The starting design is a helical minibinder of 77 residues, set against a bacterial DUF5615 domain-containing protein. All structures and binding effects here are computed by a model, not measured.

Target sequence: MSVSFLADENFRGYITRRLVADDVDIVRAQDVGLYAEPDPVVLRWAAEEGRVTLSHDFGTLPHYAYERARTGLAMPGVVMVPQSIPAGQAISDIHLLSECSLEGEFEGQVLYLPL

Starting design: NFAFLAKLNNPKLRRIGFKSRLYLKTGKGDPSELKEMVKEVLSEKDEIKKIFKESGASDEDFEEFMKLVEKVKKKLQ

The binder leans mainly on its second helix. There, Phe18 rests against the target's Leu96, Leu97, Cys100 and Leu115, while Arg15 touches Cys100. Arg14 forms a salt bridge with the target's Glu99 and touches Leu96, and Lys19 pairs with Glu105. Arg21 and Lys25 lie against the target's last residue, Leu115, and hydrogen-bond to backbone: Arg21 at Leu115, Lys25 at Tyr112 and Pro114. From the first helix, Leu5 reaches the target's Leu96, and from a loop, Lys28 meets its Gln109.

Is the Arg14→Tyr + Phe18→Tyr mutant a stronger binder? No, it is predicted to be far weaker, and the model cannot place it reliably. Tyrosine at 14 has no positive charge to offer the target's Glu99, and tyrosine at 18 brings a hydroxyl to a leucine-rich patch. Either could be responsible.

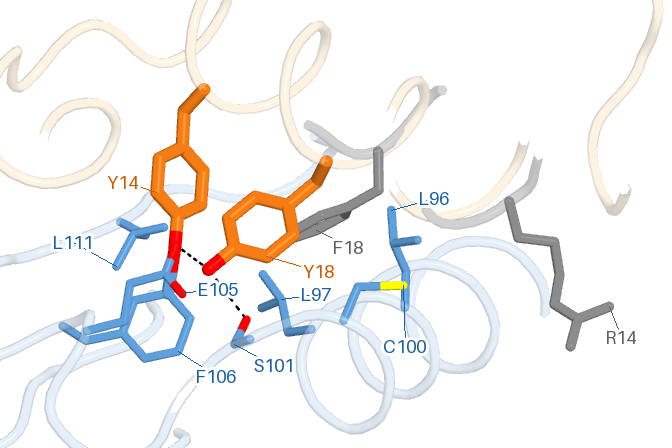
Arg14→Tyr + Phe18→Tyr near the target's Leu96, Leu97 and Cys100, with old side chains gray, new ones orange and target residues blue. Each close-up shows one of several predicted models, with close polar atoms joined by dashes; some don't hold up in repeat predictions, and the text doesn't count them.

Where does Arg14→Ala + Phe18→Met + Lys28→Tyr land relative to the starting design? Far below it in the prediction, with no dependable pose. Alanine gives up the salt bridge to the target's Glu99, methionine trades a flat ring for a flexible chain, and tyrosine changes what faces Gln109. Their effects cannot be separated.

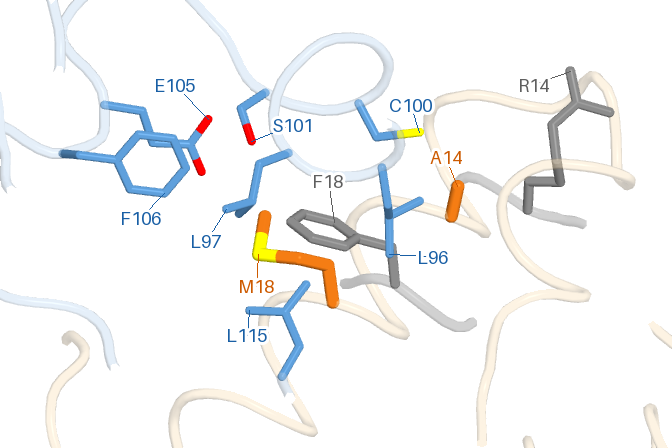
Arg14→Ala + Phe18→Met near the target's Leu96, Leu97, Cys100 and Leu115.

Would you estimate that Lys25→Ile strengthens, weakens or preserves binding? It weakens it greatly, by the model's estimate, and the placement becomes uncertain. Lysine reaches the target's backbone at Tyr112 and Pro114. Isoleucine is short, branched and has no side-chain donor, so this site probably needs hydrogen bonding as well as nonpolar contact with Leu115.

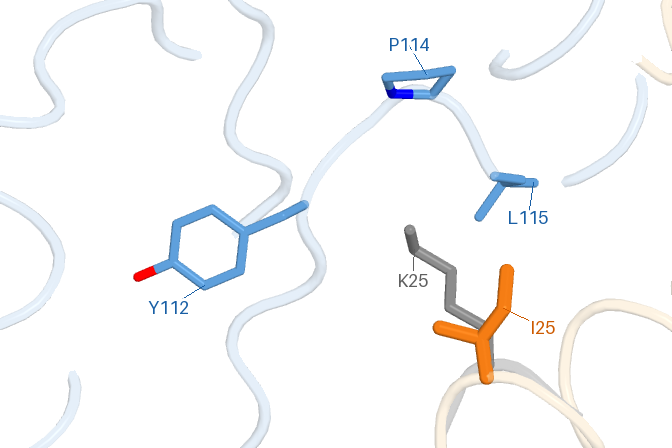
Lys25→Ile, overlaid on the earlier design's pose, beside the target's Tyr112, Pro114 and Leu115.

What does Lys28→Trp do to binding? Predicted binding becomes far weaker. The loop's lysine touches the target's Gln109, and tryptophan's double ring may fit that space poorly, though without a trustworthy pose this is a guess.

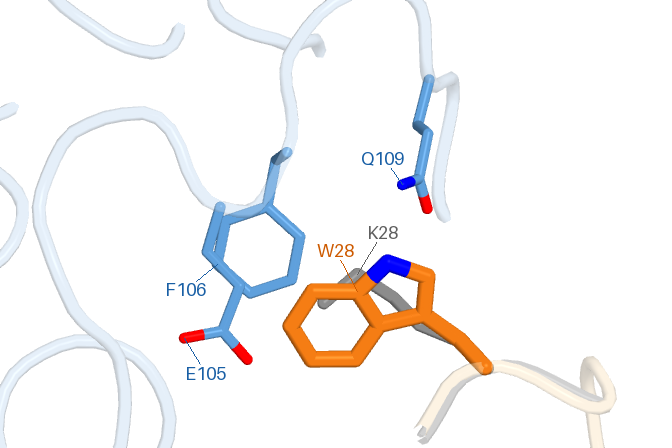
Lys28→Trp, overlaid on the earlier design's pose, beside the target's Glu105, Phe106 and Gln109.

Gain, loss or no change from Arg14→Met + Arg15→Lys + Thr26→Ile? A large predicted loss, with no convincing pose. Methionine cannot pair with the target's Glu99, lysine shortens the side chain at Cys100, and isoleucine removes a polar group from a position grazing Leu111. Removing the charge at 14 is again a suspect, but again it comes with other edits.

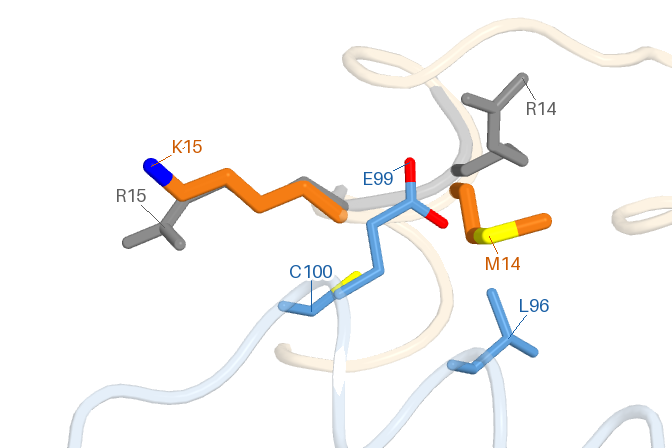
Arg14→Met + Arg15→Lys, overlaid on the earlier design's pose, near the target's Leu96, Glu99 and Cys100.

Is the Ser43→Asn mutant a stronger binder? No, it is predicted to bind about as well. Neither side chain, on the binder's third helix, keeps any contact with the target. The binder's Leu22 picks up the target's Phe106 without evident benefit, and the starting design stays.

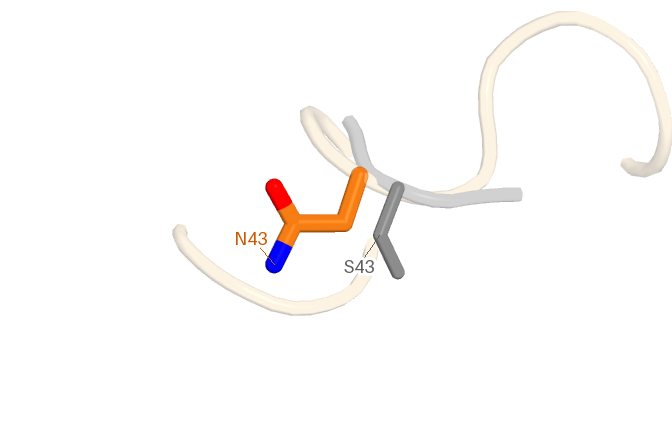
Ser43→Asn, with no target residue close enough to draw.

Where does Phe2→Tyr + Ala6→Leu + Lys25→Arg land relative to the starting design? Above it, in the prediction. Alanine at 6 only brushes the target's Ser92, whereas leucine spans Ser92, His95 and Leu96, plausibly filling spare room between helices. Arg25 keeps the hydrogen bond to Pro114 and the contact with Leu115, though not the bond to Tyr112, and Tyr2 merely grazes Leu96. Elsewhere, Leu22 gains the target's Phe106 and Arg14 loses Leu96. Leu6 is the likeliest contributor, but it is not tested alone. All three edits carry forward as the best design so far.

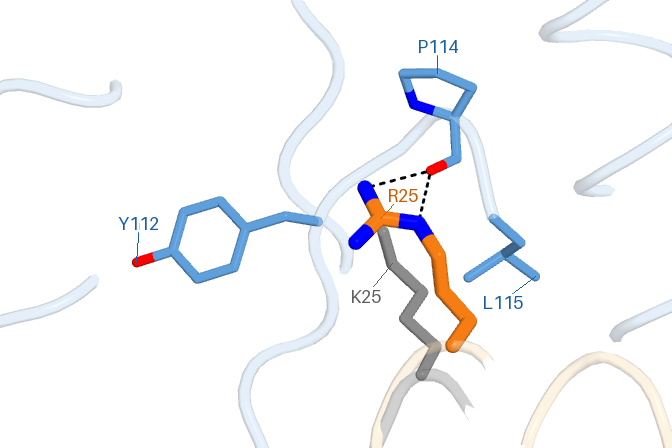
Lys25→Arg beside the target's Tyr112, Pro114 and Leu115.

Does Arg15→Gln + Lys19→Trp + Arg25→Phe strengthen, weaken or preserve binding? It weakens it sharply, by this estimate, leaving no reliable placement. Three positive side chains disappear, including the partner of the target's Glu105 and the donors to the backbone of Cys100 and Pro114. Phenylalanine at 25, like isoleucine, cannot donate a side-chain hydrogen bond, which may be part of the cost.

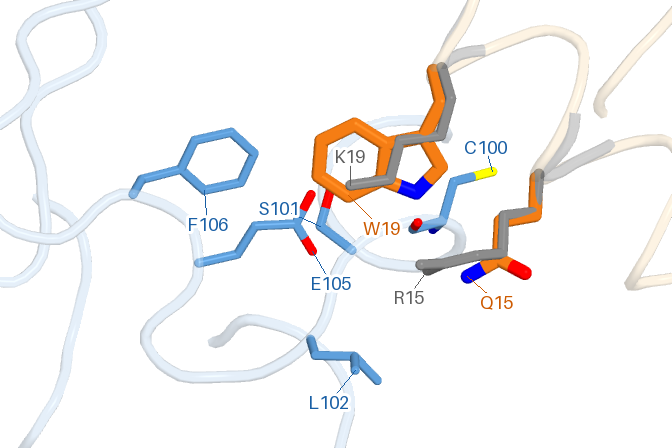
Arg15→Gln + Lys19→Trp, overlaid on the earlier design's pose, near the target's Cys100, Leu102 and Glu105.

What follows for binding from Leu6→Phe + Phe18→His + Lys19→Arg? It is predicted to become far weaker, and the pose is uncertain. Arginine retains the charge facing the target's Glu105, so suspicion falls more on the others: a rigid ring where Leu6 fitted, and polar histidine against the target's leucines.

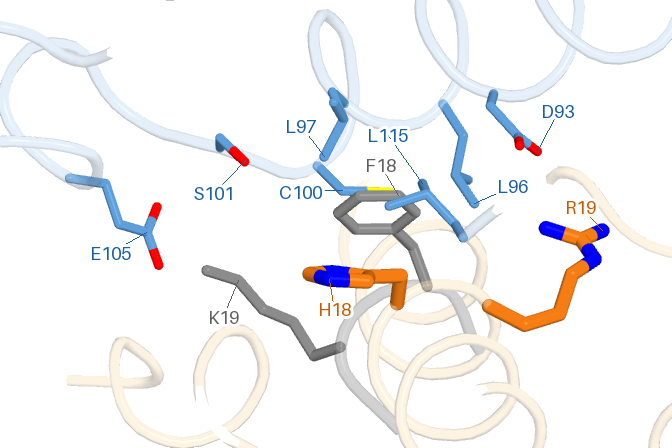
Phe18→His + Lys19→Arg near the target's Leu96, Leu97, Cys100 and Glu105.

Gain, loss or no change from Lys28→Phe? A predicted gain. Lysine touches the target's Gln109 and, in this design, Leu111. Phenylalanine keeps Gln109 and exchanges Leu111 for Glu105 and Phe106, while the binder's Leu22 adds Leu115. A compact ring seems to suit the neighborhood of Phe106. Tryptophan may have been too large, although it was tried in an earlier design. Phe28 carries forward.

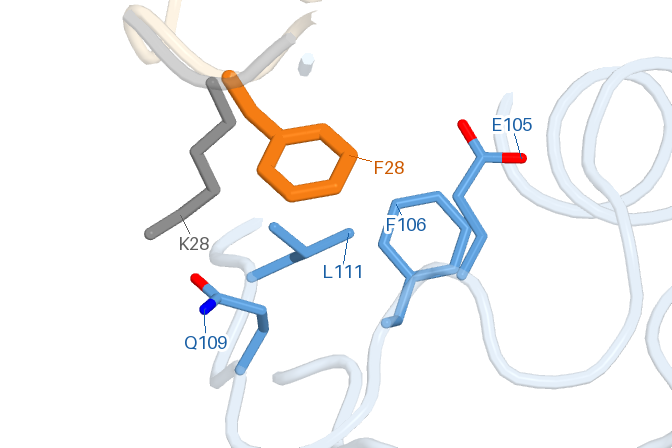
Lys28→Phe among the target's Glu105, Phe106, Gln109 and Leu111.

Is the Arg15→Phe + Lys19→Glu + Arg21→Glu mutant a stronger binder? No, it is predicted to be far weaker, with no settled pose. Glu19 puts a negative charge opposite the target's Glu105, Glu21 cannot donate arginine's hydrogen bond to Leu115, and Phe15 removes another positive charge beside Cys100. Repulsion from this acidic surface is a reasonable explanation.

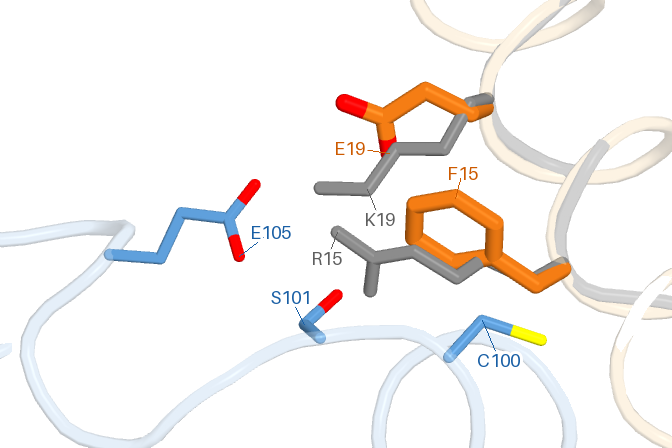
Arg15→Phe + Lys19→Glu, overlaid on the earlier design's pose, near the target's Cys100, Ser101 and Glu105.

Where does Arg14→Lys + Thr26→Asn land relative to the best design so far? Above it, as computed. Lysine preserves the salt bridge to the target's Glu99 and also touches Leu96 and Cys100. Threonine at 26 had no lasting contact, but asparagine lies against Leu111 and Tyr112 and hydrogen-bonds to the Tyr112 backbone, a natural partner for an amide. Nearby, Arg25 now packs against Tyr112 and Pro114, and Leu22 shifts from Leu115 to Leu111. The edits share the credit, and both carry forward.

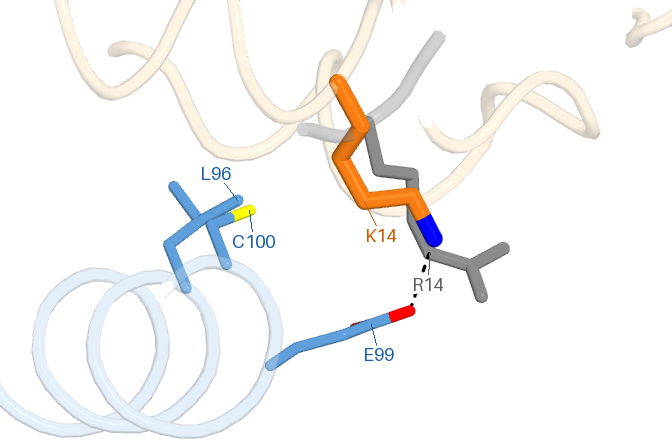
Arg14→Lys beside the target's Leu96, Glu99 and Cys100.

Would you expect Ser20→Phe + Arg21→Ala + Glu47→Lys to strengthen, weaken or preserve binding? It strengthens it, by this estimate. Positions 20 and 47 make no sustained target contact before or after, and Ala21 still touches the target's Leu115 but loses the hydrogen bond. Elsewhere, Tyr2 gains the target's Leu115, Arg15 gains Leu102 and Phe18 gains Ser101, while Lys14 loses Leu96. The binder may be settling differently, but the edited residues' own contacts do not explain the result. All three carry forward.

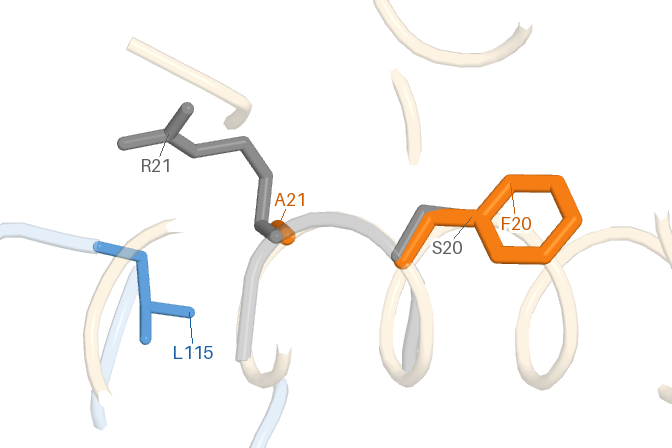
Ser20→Phe + Arg21→Ala, shown with the target's Leu115.

What consequence does Lys19→Gln have for binding? Essentially none is predicted. The salt bridge to the target's Glu105 disappears, and glutamine finds no regular partner. By now the binder's Arg15 also pairs with Glu105, which may make the lysine dispensable. With nothing gained, Lys19 stays.

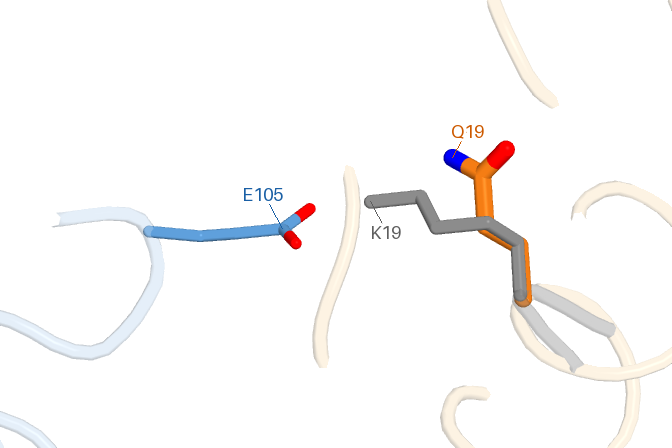
Lys19→Gln beside the target's Glu105.

Gain, loss or no change from Arg15→Ile + Ala21→Tyr + Asn26→Tyr? A large predicted loss, with no credible placement. Isoleucine cannot reproduce Arg15's salt bridge to the target's Glu105 or its hydrogen bond to the Cys100 backbone. One tyrosine adds bulk beside Leu115, and the other replaces the amide bonded to Tyr112. Any of these could matter.

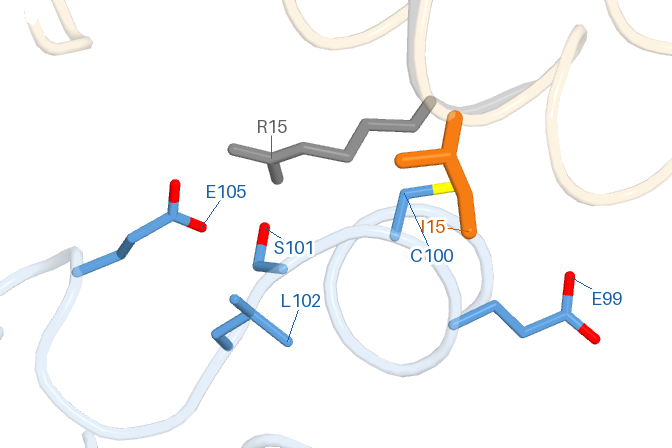
Arg15→Ile, shown with the target's Glu99, Cys100, Leu102 and Glu105.

Is the Asn26→Met mutant a stronger binder? No, it is predicted to be weaker. Methionine lies against the target's Leu111 and Tyr112 but cannot make asparagine's backbone hydrogen bond. Arg25 takes up a bond to Tyr112, yet its packing against Pro114 goes, as do the contacts of Ala21 with Leu115 and Leu22 with Leu111. A small polar side chain apparently seats this end of the helix better, so Asn26 stays.

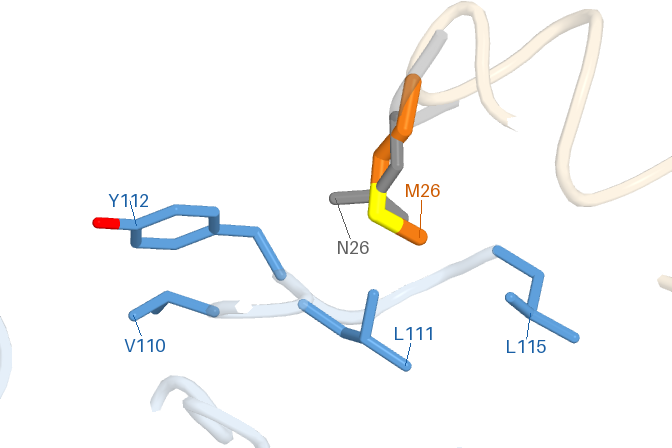
Asn26→Met beside the target's Val110, Leu111, Tyr112 and Leu115.

Where does Asn1→His + Ala3→Ile + Leu5→Phe land relative to the best design so far? Below it, in the prediction. Position 1 moves from grazing the target's Gln89 and Ser92 to touching Leu115, position 3 loses its faint contact with Ser92, and Phe5 keeps Leu96. Although Lys14 regains Leu96, Leu6 loses Ser92, His95 and Leu96 altogether. The bulkier residues may be displacing the first helix, and they are not kept.

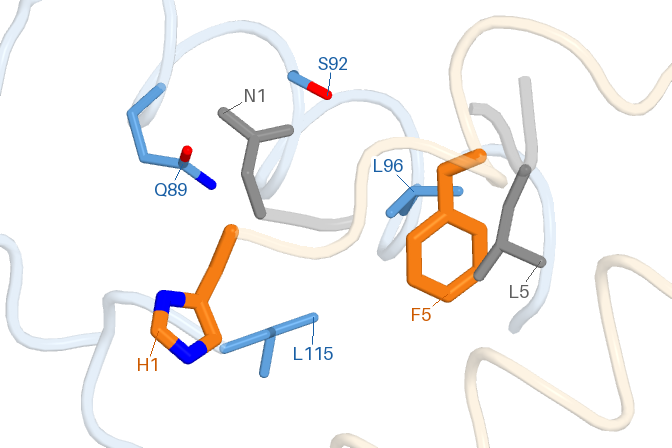
Asn1→His + Leu5→Phe near the target's Gln89, Ser92, Leu96 and Leu115.

The best design overall combines Phe2→Tyr + Ala6→Leu + Arg14→Lys + Ser20→Phe + Arg21→Ala + Lys25→Arg + Thr26→Asn + Lys28→Phe + Glu47→Lys. It is predicted to bind far better than the start, with a confidently modelled interface.

Final design: NYAFLLKLNNPKLKRIGFKFALYLRNGFGDPSELKEMVKEVLSEKDKIKKIFKESGASDEDFEEFMKLVEKVKKKLQ

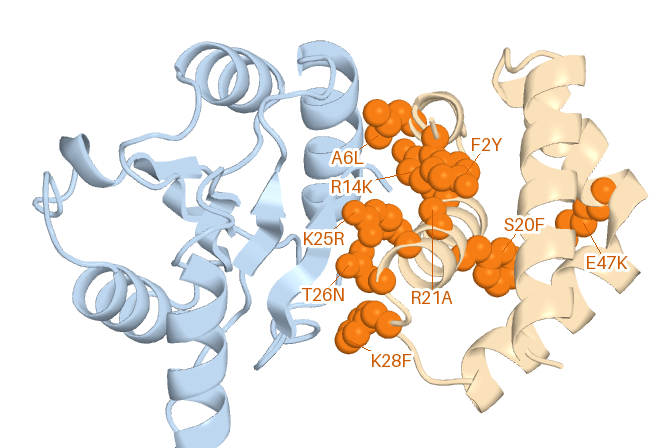
The whole final complex, with the target pale blue, the binder pale orange and side chains that differ from the start as orange spheres.

So what does this target want from a binder? The predictions favor a nonpolar center: Phe18 against the target's Leu96, Leu97, Cys100 and Leu115, flanked by Leu5 and Leu6 on the target's helix and Leu22 at Phe106 and Leu111. They favor positive side chains at binder positions 14 and 15, facing Glu99 and Glu105, while Lys19 can give way to glutamine once Arg15 shares its partner. Every replacement of Phe18 or Arg15, and every uncharged residue at 14, fares badly, though always alongside other edits.

The evidence from single edits lies around the target's final strand. It favors a long hydrogen-bond donor at binder position 25 for the Pro114 backbone, asparagine at 26 for the Tyr112 backbone, and phenylalanine at 28 beside Phe106. The predictions argue against nonpolar replacements for those two donors and against tryptophan at 28, and, less directly, against acidic residues facing the target's glutamates or extra bulk around the binder's Leu6.